The target is an archaeal ArnR1-like winged helix-turn-helix domain-containing protein.

Target sequence: MDIYSEILEALKRRGPTKITRVSYAVGLPVDRIKRFLTDLSSFGLVRILTGEDTSYSITHRGIEFLEAYWKLAGFLKFIGEKTTLERDSGEL

Starting antibody Fv, with heavy (HC) and light (LC) chains each numbered sequentially: VH: QVQLQQSGPRLVRPSQTLSLTCAISGDSVTSSSLYWNWIRQSPSRGLEWLGYTAYYSKWYNDYAVSVKSRITVNPDTSRNQFTLQLNSVTPEDTALYYCARNYDDDGLDYWGQGTLVTVSS VL: QSALTQPASVSGSPGQSITISCTGTSSDIGRGNFVSWYQQHPDKAPKVLLYYVNRRASGVSSRFSGSKSGNTASLTISGLQAEDQADYHCSSSGGTNKFVFGGGTKLTVL

Backbone model:
């Protein structure tokens, strides 16, 4: 889940991107990045642009996925902060 | 409303170039996430995807292997349209030609009215 | 010589349910959710019914539903009506926007 979001963020920031650039941006070998990109494509979150060269680009659903991901992450952080404050108060 | 209006000749001689135009209203040929496709239909082959043009910071094109050596799909941003050129046609290229669009991995949701092209002497 | 295999014809009576199959490979149907279905009446352009296997296009009746299992996608039409008599095409975009189509299925409503 975190790797998928990291790839999608890189694509959102850069626009259409070749696999070697994605590999560099995420810090994973090309063969592993290719497997994640295949997954993301099958989920409809990444489009594959073929022709002269192959590029990868985030879809509108991929953007919606990132927005939902960050909304959930923000909510979980808020819950964690509230839980930590209650626990710390109880220990004091 | 998105509409795709086709135009072009209906009779083409063997060895010549088939050229068709698809004019777009209610949308832009440069809109993100859109593919602008050509598809043809014949009794012997059914529906056959031929190729697309799409704008993602630059123009991308891809074509069906069966026609890749003879086909070009070009956008025309000034007229908000895209064209099909199919070179060196034979009677096997006789078909009903459609333009159609799709949004990302969605289906082909808007189609032109169709142009029946006959390749004959 | 379609890339996707459909039955040439199916028939049903008004009110019944029918199912049209579409069989391909792991690269077009099995691996991803790239399947769409089109209805085509005589002398008309195809009209999208479903995409992403089972999502109905805007304005399409809930009588139309889709599924897949392995390398076979299915279109089901429930409560069959006379206007459902048409040709039906399946397709897959395969993640690269290179569409492949089935050979089409003629539905006759008896």
């Amino acid at each position: 889940m975190d790797i998928y979001s990291e790839i999608l963020e890189a694509l959102k920031r850069r626009g259409p991107t070749k696999i070697t650039r994605v590999s560099y941006a995420v810090g994973l070998p090309v063969d592993r990045i290719k497997r994640f990109l295949t997954d993301l494509s099958s989920f409809g979150l990444v489009r594959i642009l073929t022709g002269e060269d192959t590029s990868y680009s985030i879809t509108h659903r991929g953007i919606e996925f990132l927005e939902a991901y960050w909304k959930l992450a923000g909510f979980l952080k808020f819950i964690g902060e509230k839980t930590t404050l209650e626990r710390d108060s109880g220990e004091l | 409303q998105v509409q795709l209006q086709q135009s072009g000749p209906r009779l083409v001689r063997p060895s010549q170039t088939l050229s068709l135009t698809c004019a777009i209203s209610g949308d832009s040929v440069t809109s993100s996430s859109l593919y602008w496709n050509w598809i043809r239909q014949s009794p012997s082959r059914g529906l056959e995807w031929l190729g697309y043009t799409a704008y993602y910071s630059k123009w991308y094109n891809d074509y069906a292997v069966s026609v890749k050596s003879r086909i070009t799909v070009n956008p025309d941003t000034s007229r908000n349209q895209f064209t099909l050129q199919l070179n060196s046609v034979t009677p096997e290229d006789t078909a009903l030609y459609y333009c159609a669009r799709n949004y990302d991995d969605d289906g082909l949701d808007y189609w032109g009215q169709g142009t029946l092209v006959t390749v004959s002497s | 010589q379609s890339a996707l295999t459909q039955p040439a014809s199916v028939s049903g009576s008004p009110g019944q349910s029918i199912t049209i199959s579409c069989t391909g490979t792991s690269s077009d149907i099995g691996r991803g959710n790239f399947v769409s279905w089109y209805q085509q009446h005589p002398d008309k352009a195809p009209k999208v019914l479903l995409y992403y296997v089972n999502r109905r296009a805007s304005g399409v009746s809930s009588r139309f539903s889709g599924s897949k299992s392995g390398n076979t996608a299915s279109l089901t039409i429930s409560g069959l009506q006379a206007e459902d008599q048409a040709d039906y095409h399946c397709s897959s975009s395969g993640g690269t926007n290179k569409f492949v189509f089935g050979g089409g299925t003629k539905l006759t409503v008896l």

All structures and all effects of edits are computed predictions, not measurements.

Problem 1. Statement: HC Y103D with LC N33G would impair predicted recognition of the target. True?

Solution. True, and severely. HC Y103 rests against target H60, while LC N33 only grazes target S42, and the variant has no reliable docked position. Trading an aromatic ring for a short, charged side chain is the likelier cause, though neither edit is tested alone. The starting design remains the baseline.

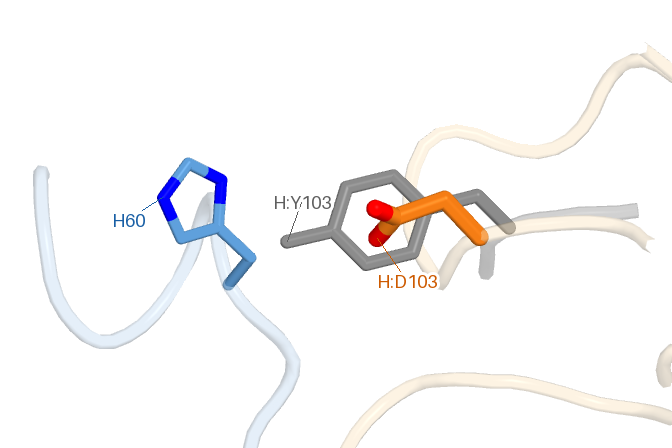
HC Y103D near target H60, with the old side chain gray, the new one orange and target residues blue. Each close-up shows one of several predicted models, with close polar atoms joined by dashes; the text goes by what most predictions agree on, which may be fewer bonds.

Problem 2. If HC S33G and LC N33F were the only differences from the baseline, would predicted binding remain the same?

Solution. Yes, roughly. Glycine gives up the hydrogen bond from HC S33 to target R47, and LC F33 still only brushes target S42. Nearby, LC R31 gains a hydrogen bond to target S41 and LC F34 meets target G44, perhaps offsetting the loss. Neither edit is kept.

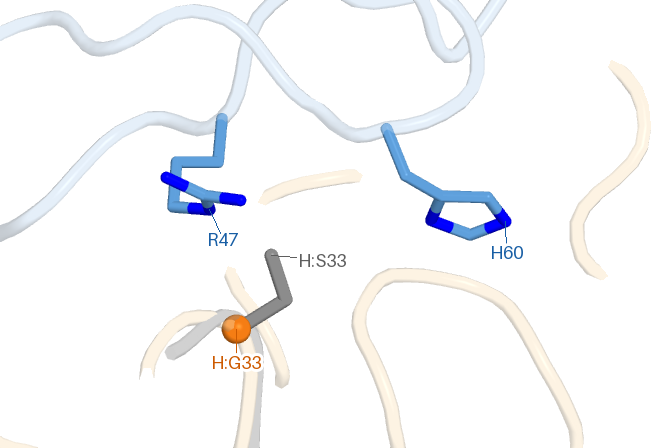
HC S33G with target R47 and H60.

Problem 3. Is the variant with HC D106Y and LC G95S predicted to bind worse than the baseline?

Solution. Yes, worse. HC Y106 packs against and hydrogen-bonds to target H60, but forfeits the aspartate's salt bridge with target R61. LC S95 keeps the backbone bond to target I48 and adds packing there and on target S41. Meanwhile, HC S33 and HC Y56 lose their hydrogen bonds to target R47. The new contacts apparently fail to repay these polar losses, and both edits are dropped.

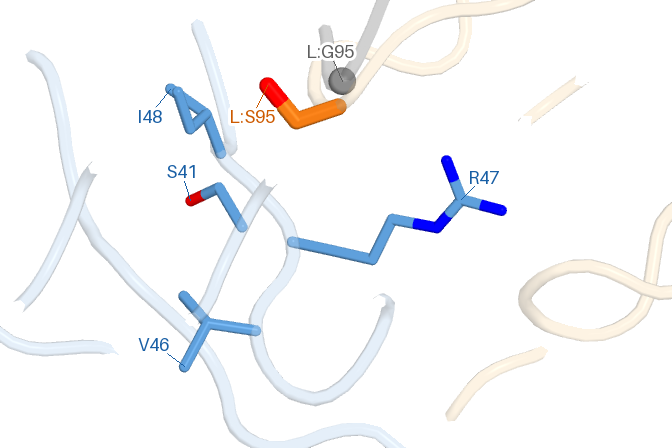
LC G95S with target S41, V46, R47 and I48.

Problem 4. Statement: HC Y56M would impair modelled recognition. True?

Solution. Not true; predicted recognition improves. In CDR-H2, the tyrosine touches target R47 and L49 and hydrogen-bonds to the arginine. Methionine retains just the contact with target L49. A flexible, nonpolar side chain may suit this strand's leucine better, although the contacts alone do not explain the gain. HC Y56M joins the baseline.

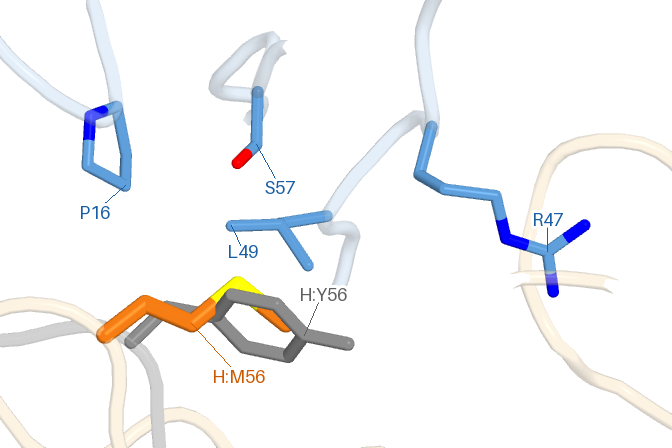
HC Y56M with target P16, R47, L49 and S57.

Problem 5. If LC R55S/S93D were the only change, would computed binding remain the same?

Solution. No, it is predicted to increase. LC S93 in CDR-L3 has no lasting contact, whereas aspartate forms a salt bridge with target R47. Neither residue at LC 55 steadily touches the target, but the arginine lies near target R61 in the starting model, so removing it may ease repulsion. Both edits make the binder less positive opposite target arginines, and both are carried forward.

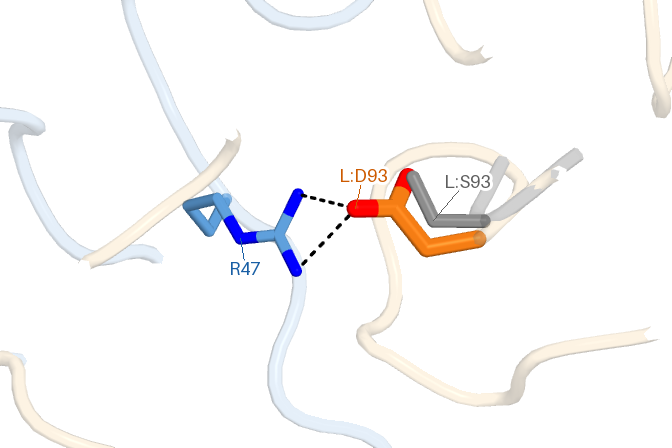
LC S93D with target R47.

Problem 6. Is the variant with HC M56Y/Y103D and LC N33G/N97P expected to bind worse than the baseline?

Solution. Yes, far worse, with no dependable binding arrangement. It repeats the edits of step 1, reverses step 4, and replaces LC N97, which hydrogen-bonds to target R47. Proline cannot reproduce asparagine's side-chain bonding and may distort the loop. The blame cannot be apportioned, and the baseline stands.

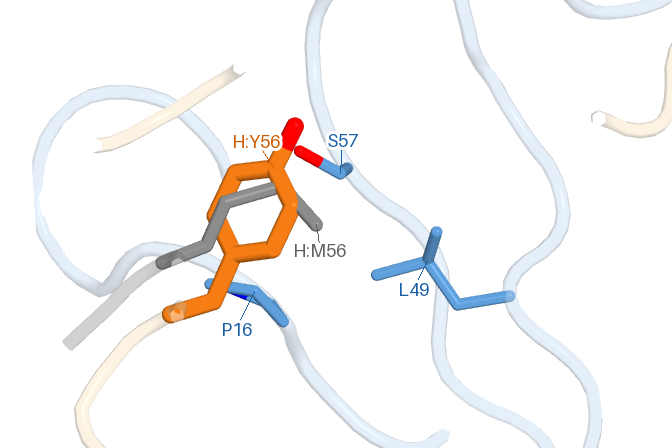
HC M56Y with target P16, L49 and S57.

Problem 7. Statement: HC Y103D/D104I would impair predicted recognition. True?

Solution. True, greatly, and no convincing complex emerges. In the baseline, both CDR-H3 residues lie against target H60. HC D104 also hydrogen-bonds to that residue's backbone and touches target R47 and T59. Isoleucine's side chain cannot accept a hydrogen bond, and an aspartate one position earlier seems no substitute. The edits are discarded.

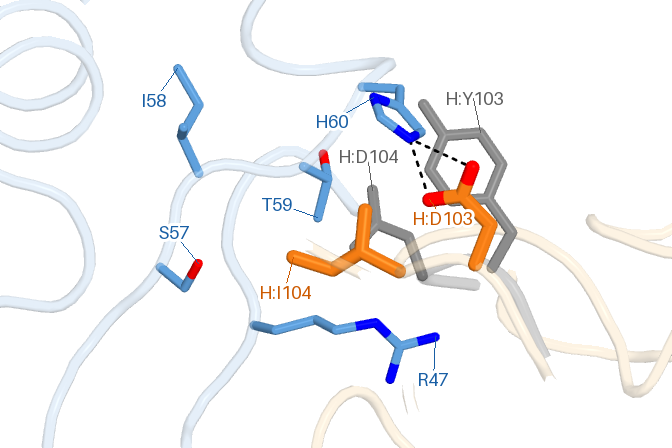
HC Y103D/D104I with target R47, T59 and H60.

Problem 8. If HC M56Y/D104I were the only difference, would modelled binding remain the same?

Solution. No, it is predicted to fall sharply. The binder cannot be placed reliably, even with HC Y103 intact. Because the starting design docks with tyrosine at HC 56, suspicion falls mainly on losing HC D104 and its bond to the backbone of target H60. The baseline is unchanged.

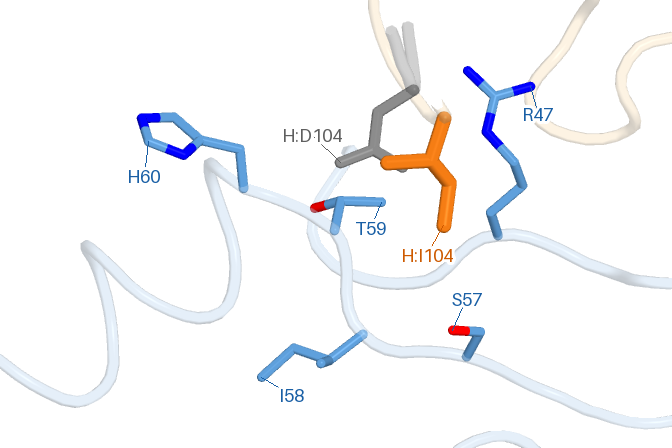
HC D104I with target R47 and S57 through H60.

Problem 9. Is the variant with HC M56Y/D105I and LC D93T/N97Q a worse predicted binder than the baseline?

Solution. Yes, much worse, although it still docks. HC I105 packs against target G44 and R61 but loses the aspartate's salt bridge to the latter, and the neighboring HC D106 loses its bridge too. Both edited LC positions let go of target R47. HC Y56 and HC D104 gain polar contacts with that arginine, apparently without making up the difference. Nothing is kept.

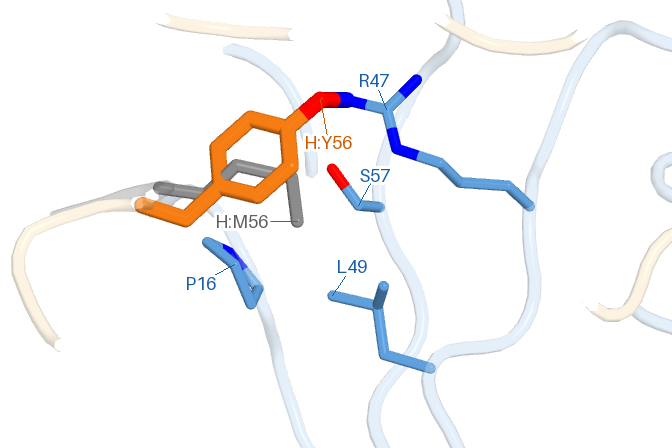
HC M56Y with target P16, R47, L49 and S57.

Problem 10. Statement: HC N61D/Y103H/D104N/D105S would impair computed recognition. True?

Solution. True, by a wide margin, leaving no trustworthy pose. HC N61 only skims target G51, but the other edited residues engage the target stretch from T59 to R61. Neutralizing two aspartates beside target arginines while shrinking the ring at HC 103 plausibly undermines CDR-H3, though no edit is isolated. The baseline holds.

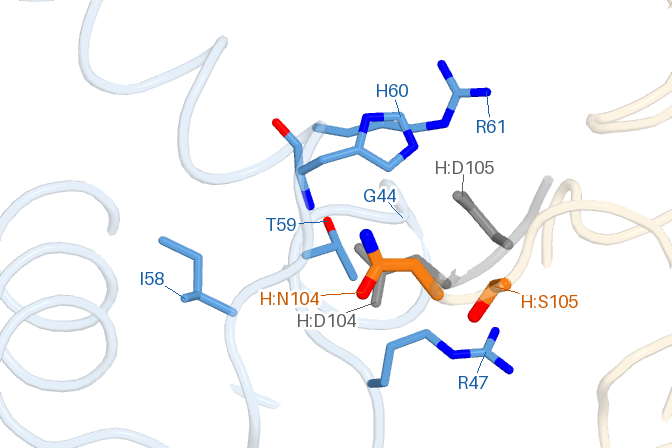
HC D104N/D105S laid onto the baseline's pose, with target G44, R47, T59, H60 and R61.

Problem 11. If HC M56G and LC R31Q/Y52T/K98Y were the only differences, would predicted binding remain the same?

Solution. No, it is expected to drop steeply, and the docking becomes uncertain. In the baseline, HC M56 covers target P16 and L49, LC R31 hydrogen-bonds to target S41 and S42, and LC Y52 leans on target R61. Shorter side chains probably fall short of these partners. LC K98 hardly reaches target T50, so its role is unclear. All four edits are set aside.

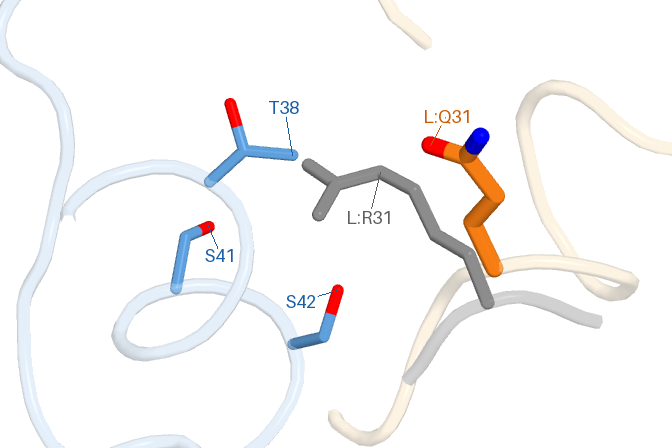
LC R31Q laid onto the baseline's pose, with target T38, S41 and S42.

Problem 12. Is HC D104V/D106S predicted to bind worse than the baseline?

Solution. Yes, far worse, without a credible docked structure. Valine removes the HC D104 carboxylate beside the backbone of target H60, and serine cannot replace the salt bridge from HC D106 to target R61. This again suggests that the start of this target helix favors an acidic partner. The baseline stays.

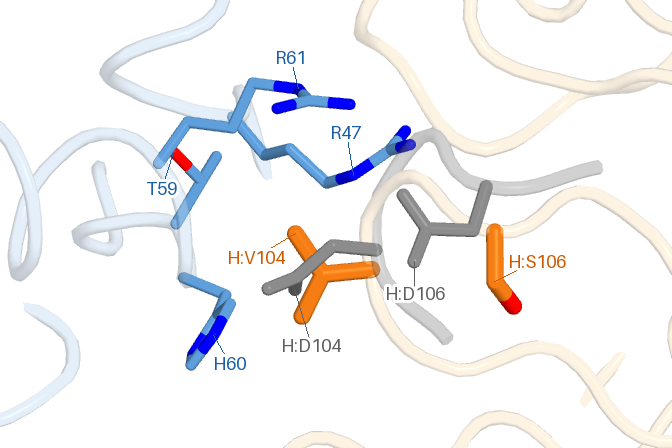
HC D104V/D106S with target R47, T59, H60 and R61.

Problem 13. Statement: HC L34A with LC R31L/S55R/D93M would impair modelled recognition. True?

Solution. True, heavily, and the binder finds no reliable position. The edits remove the salt bridge from LC D93 to target R47, restore the positive charge at LC 55, and put a nonpolar leucine where LC R31 bonds to target S41 and S42. HC L34 has no steady target contact, so any effect there is probably indirect. None is adopted.

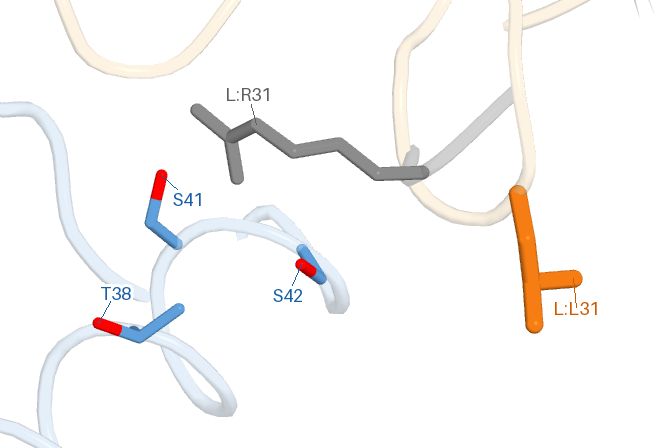
LC R31L laid onto the baseline's pose, with target T38, S41 and S42.

Problem 14. If HC S33Y/Y35F/D105L and LC N97A were the only differences, would computed binding remain the same?

Solution. No, it is predicted to increase. In CDR-H1, HC Y33 reaches target T59 and H60 where serine has no steady partner, and HC F35 adds target R47 to its contact with target L49. HC L105 exchanges a salt bridge with target R61 for packing against target G44, R47 and T59. LC A97 surrenders a hydrogen bond to target R47, while HC N102 gains one.

HC D106 also loses its bridge to target R61, so those salt bridges appear dispensable when packing around target R47 and T59 improves. The four edits share the credit and enter the baseline together.

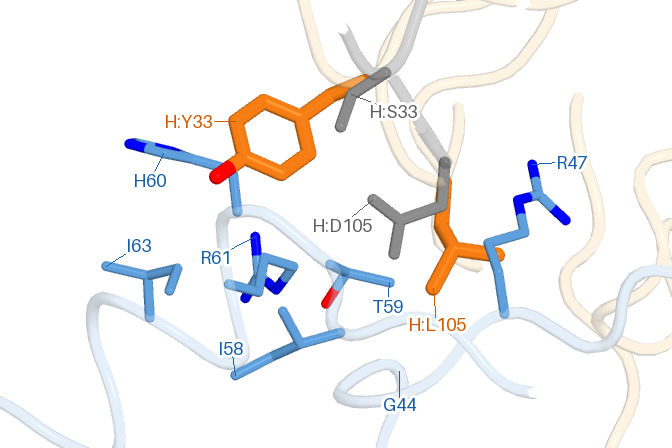
HC S33Y/D105L with target G44, R47, T59, H60 and R61.

Problem 15. Is HC M56V/Y103P expected to bind worse than the baseline?

Solution. Yes, much worse. The shorter HC V56 still touches target P16 but misses target L49. HC P103 loses the tyrosine's packing and hydrogen bond with target H60, and HC Y33 slips off that histidine too. Both sites seem to need side chains with reach, and the edits are rejected.

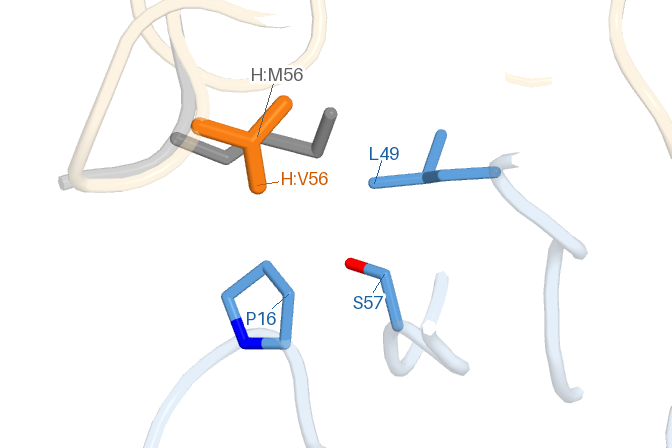
HC M56V with target P16, L49 and S57.

Problem 16. Statement: HC D104Y with LC G95M would impair predicted recognition. True?

Solution. True, markedly. HC Y104 packs against target R47, T59 and H60 but lacks the aspartate's hydrogen bonds to the backbone of target H60 and R61. LC M95 keeps its backbone bond to target I48 and reaches target S41 and S42, yet loses its bond to target R47. Added bulk seems a poor exchange for these polar contacts, so the baseline is retained.

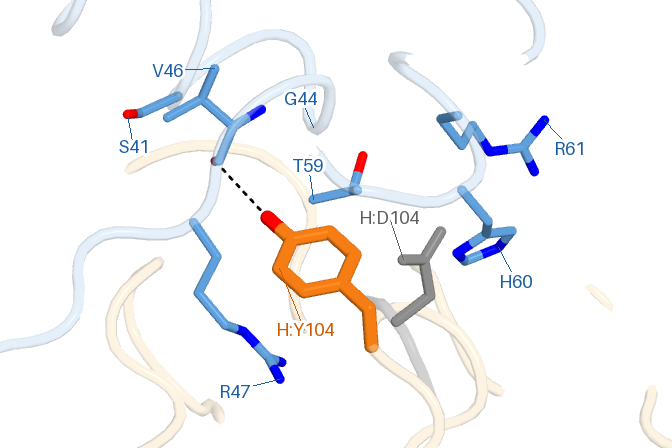
HC D104Y with target R47, T59, H60 and R61.

The best design is the baseline from step 14, carrying HC S33Y/Y35F/Y56M/D105L and LC R55S/S93D/N97A. Its interface is confidently modelled, and it is predicted to bind far better than the start.

Final sequence: VH: QVQLQQSGPRLVRPSQTLSLTCAISGDSVTSSYLFWNWIRQSPSRGLEWLGYTAYMSKWYNDYAVSVKSRITVNPDTSRNQFTLQLNSVTPEDTALYYCARNYDLDGLDYWGQGTLVTVSS VL: QSALTQPASVSGSPGQSITISCTGTSSDIGRGNFVSWYQQHPDKAPKVLLYYVNSRASGVSSRFSGSKSGNTASLTISGLQAEDQADYHCSSDGGTAKFVFGGGTKLTVL

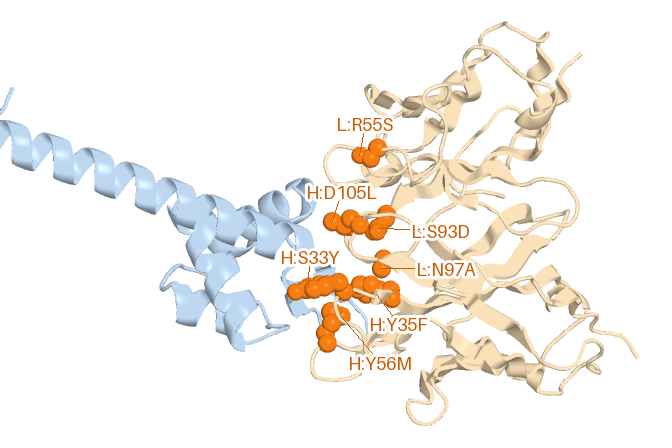
The final complex, with the target pale blue, the binder pale orange and side chains that differ from the start as orange spheres.

The predictions favor a binder that surrounds target R47, with an acid at LC 93, a hydrogen-bonding partner at HC 102, and nonpolar packing from HC F35 and HC L105. Around target T59, H60 and R61, they favor tyrosines at HC 33 and HC 103, and an aspartate at HC 104 to bond with the backbone. Target P16 and L49 suit the hydrophobic surfaces of HC M56 and HC Y60, with methionine preferred to tyrosine at HC 56.

Supporting contacts come from LC R31 at target D39 and S42, the rings of LC F34 and LC Y52 at target S42 and R61 respectively, HC D62 at target T50, and the backbone of LC G95 at target I48.

The predictions argue against replacing HC Y103, HC D104 or LC D93, shortening HC M56, neutralizing LC R31 or enlarging LC G95, although each of these warnings rests on combined edits.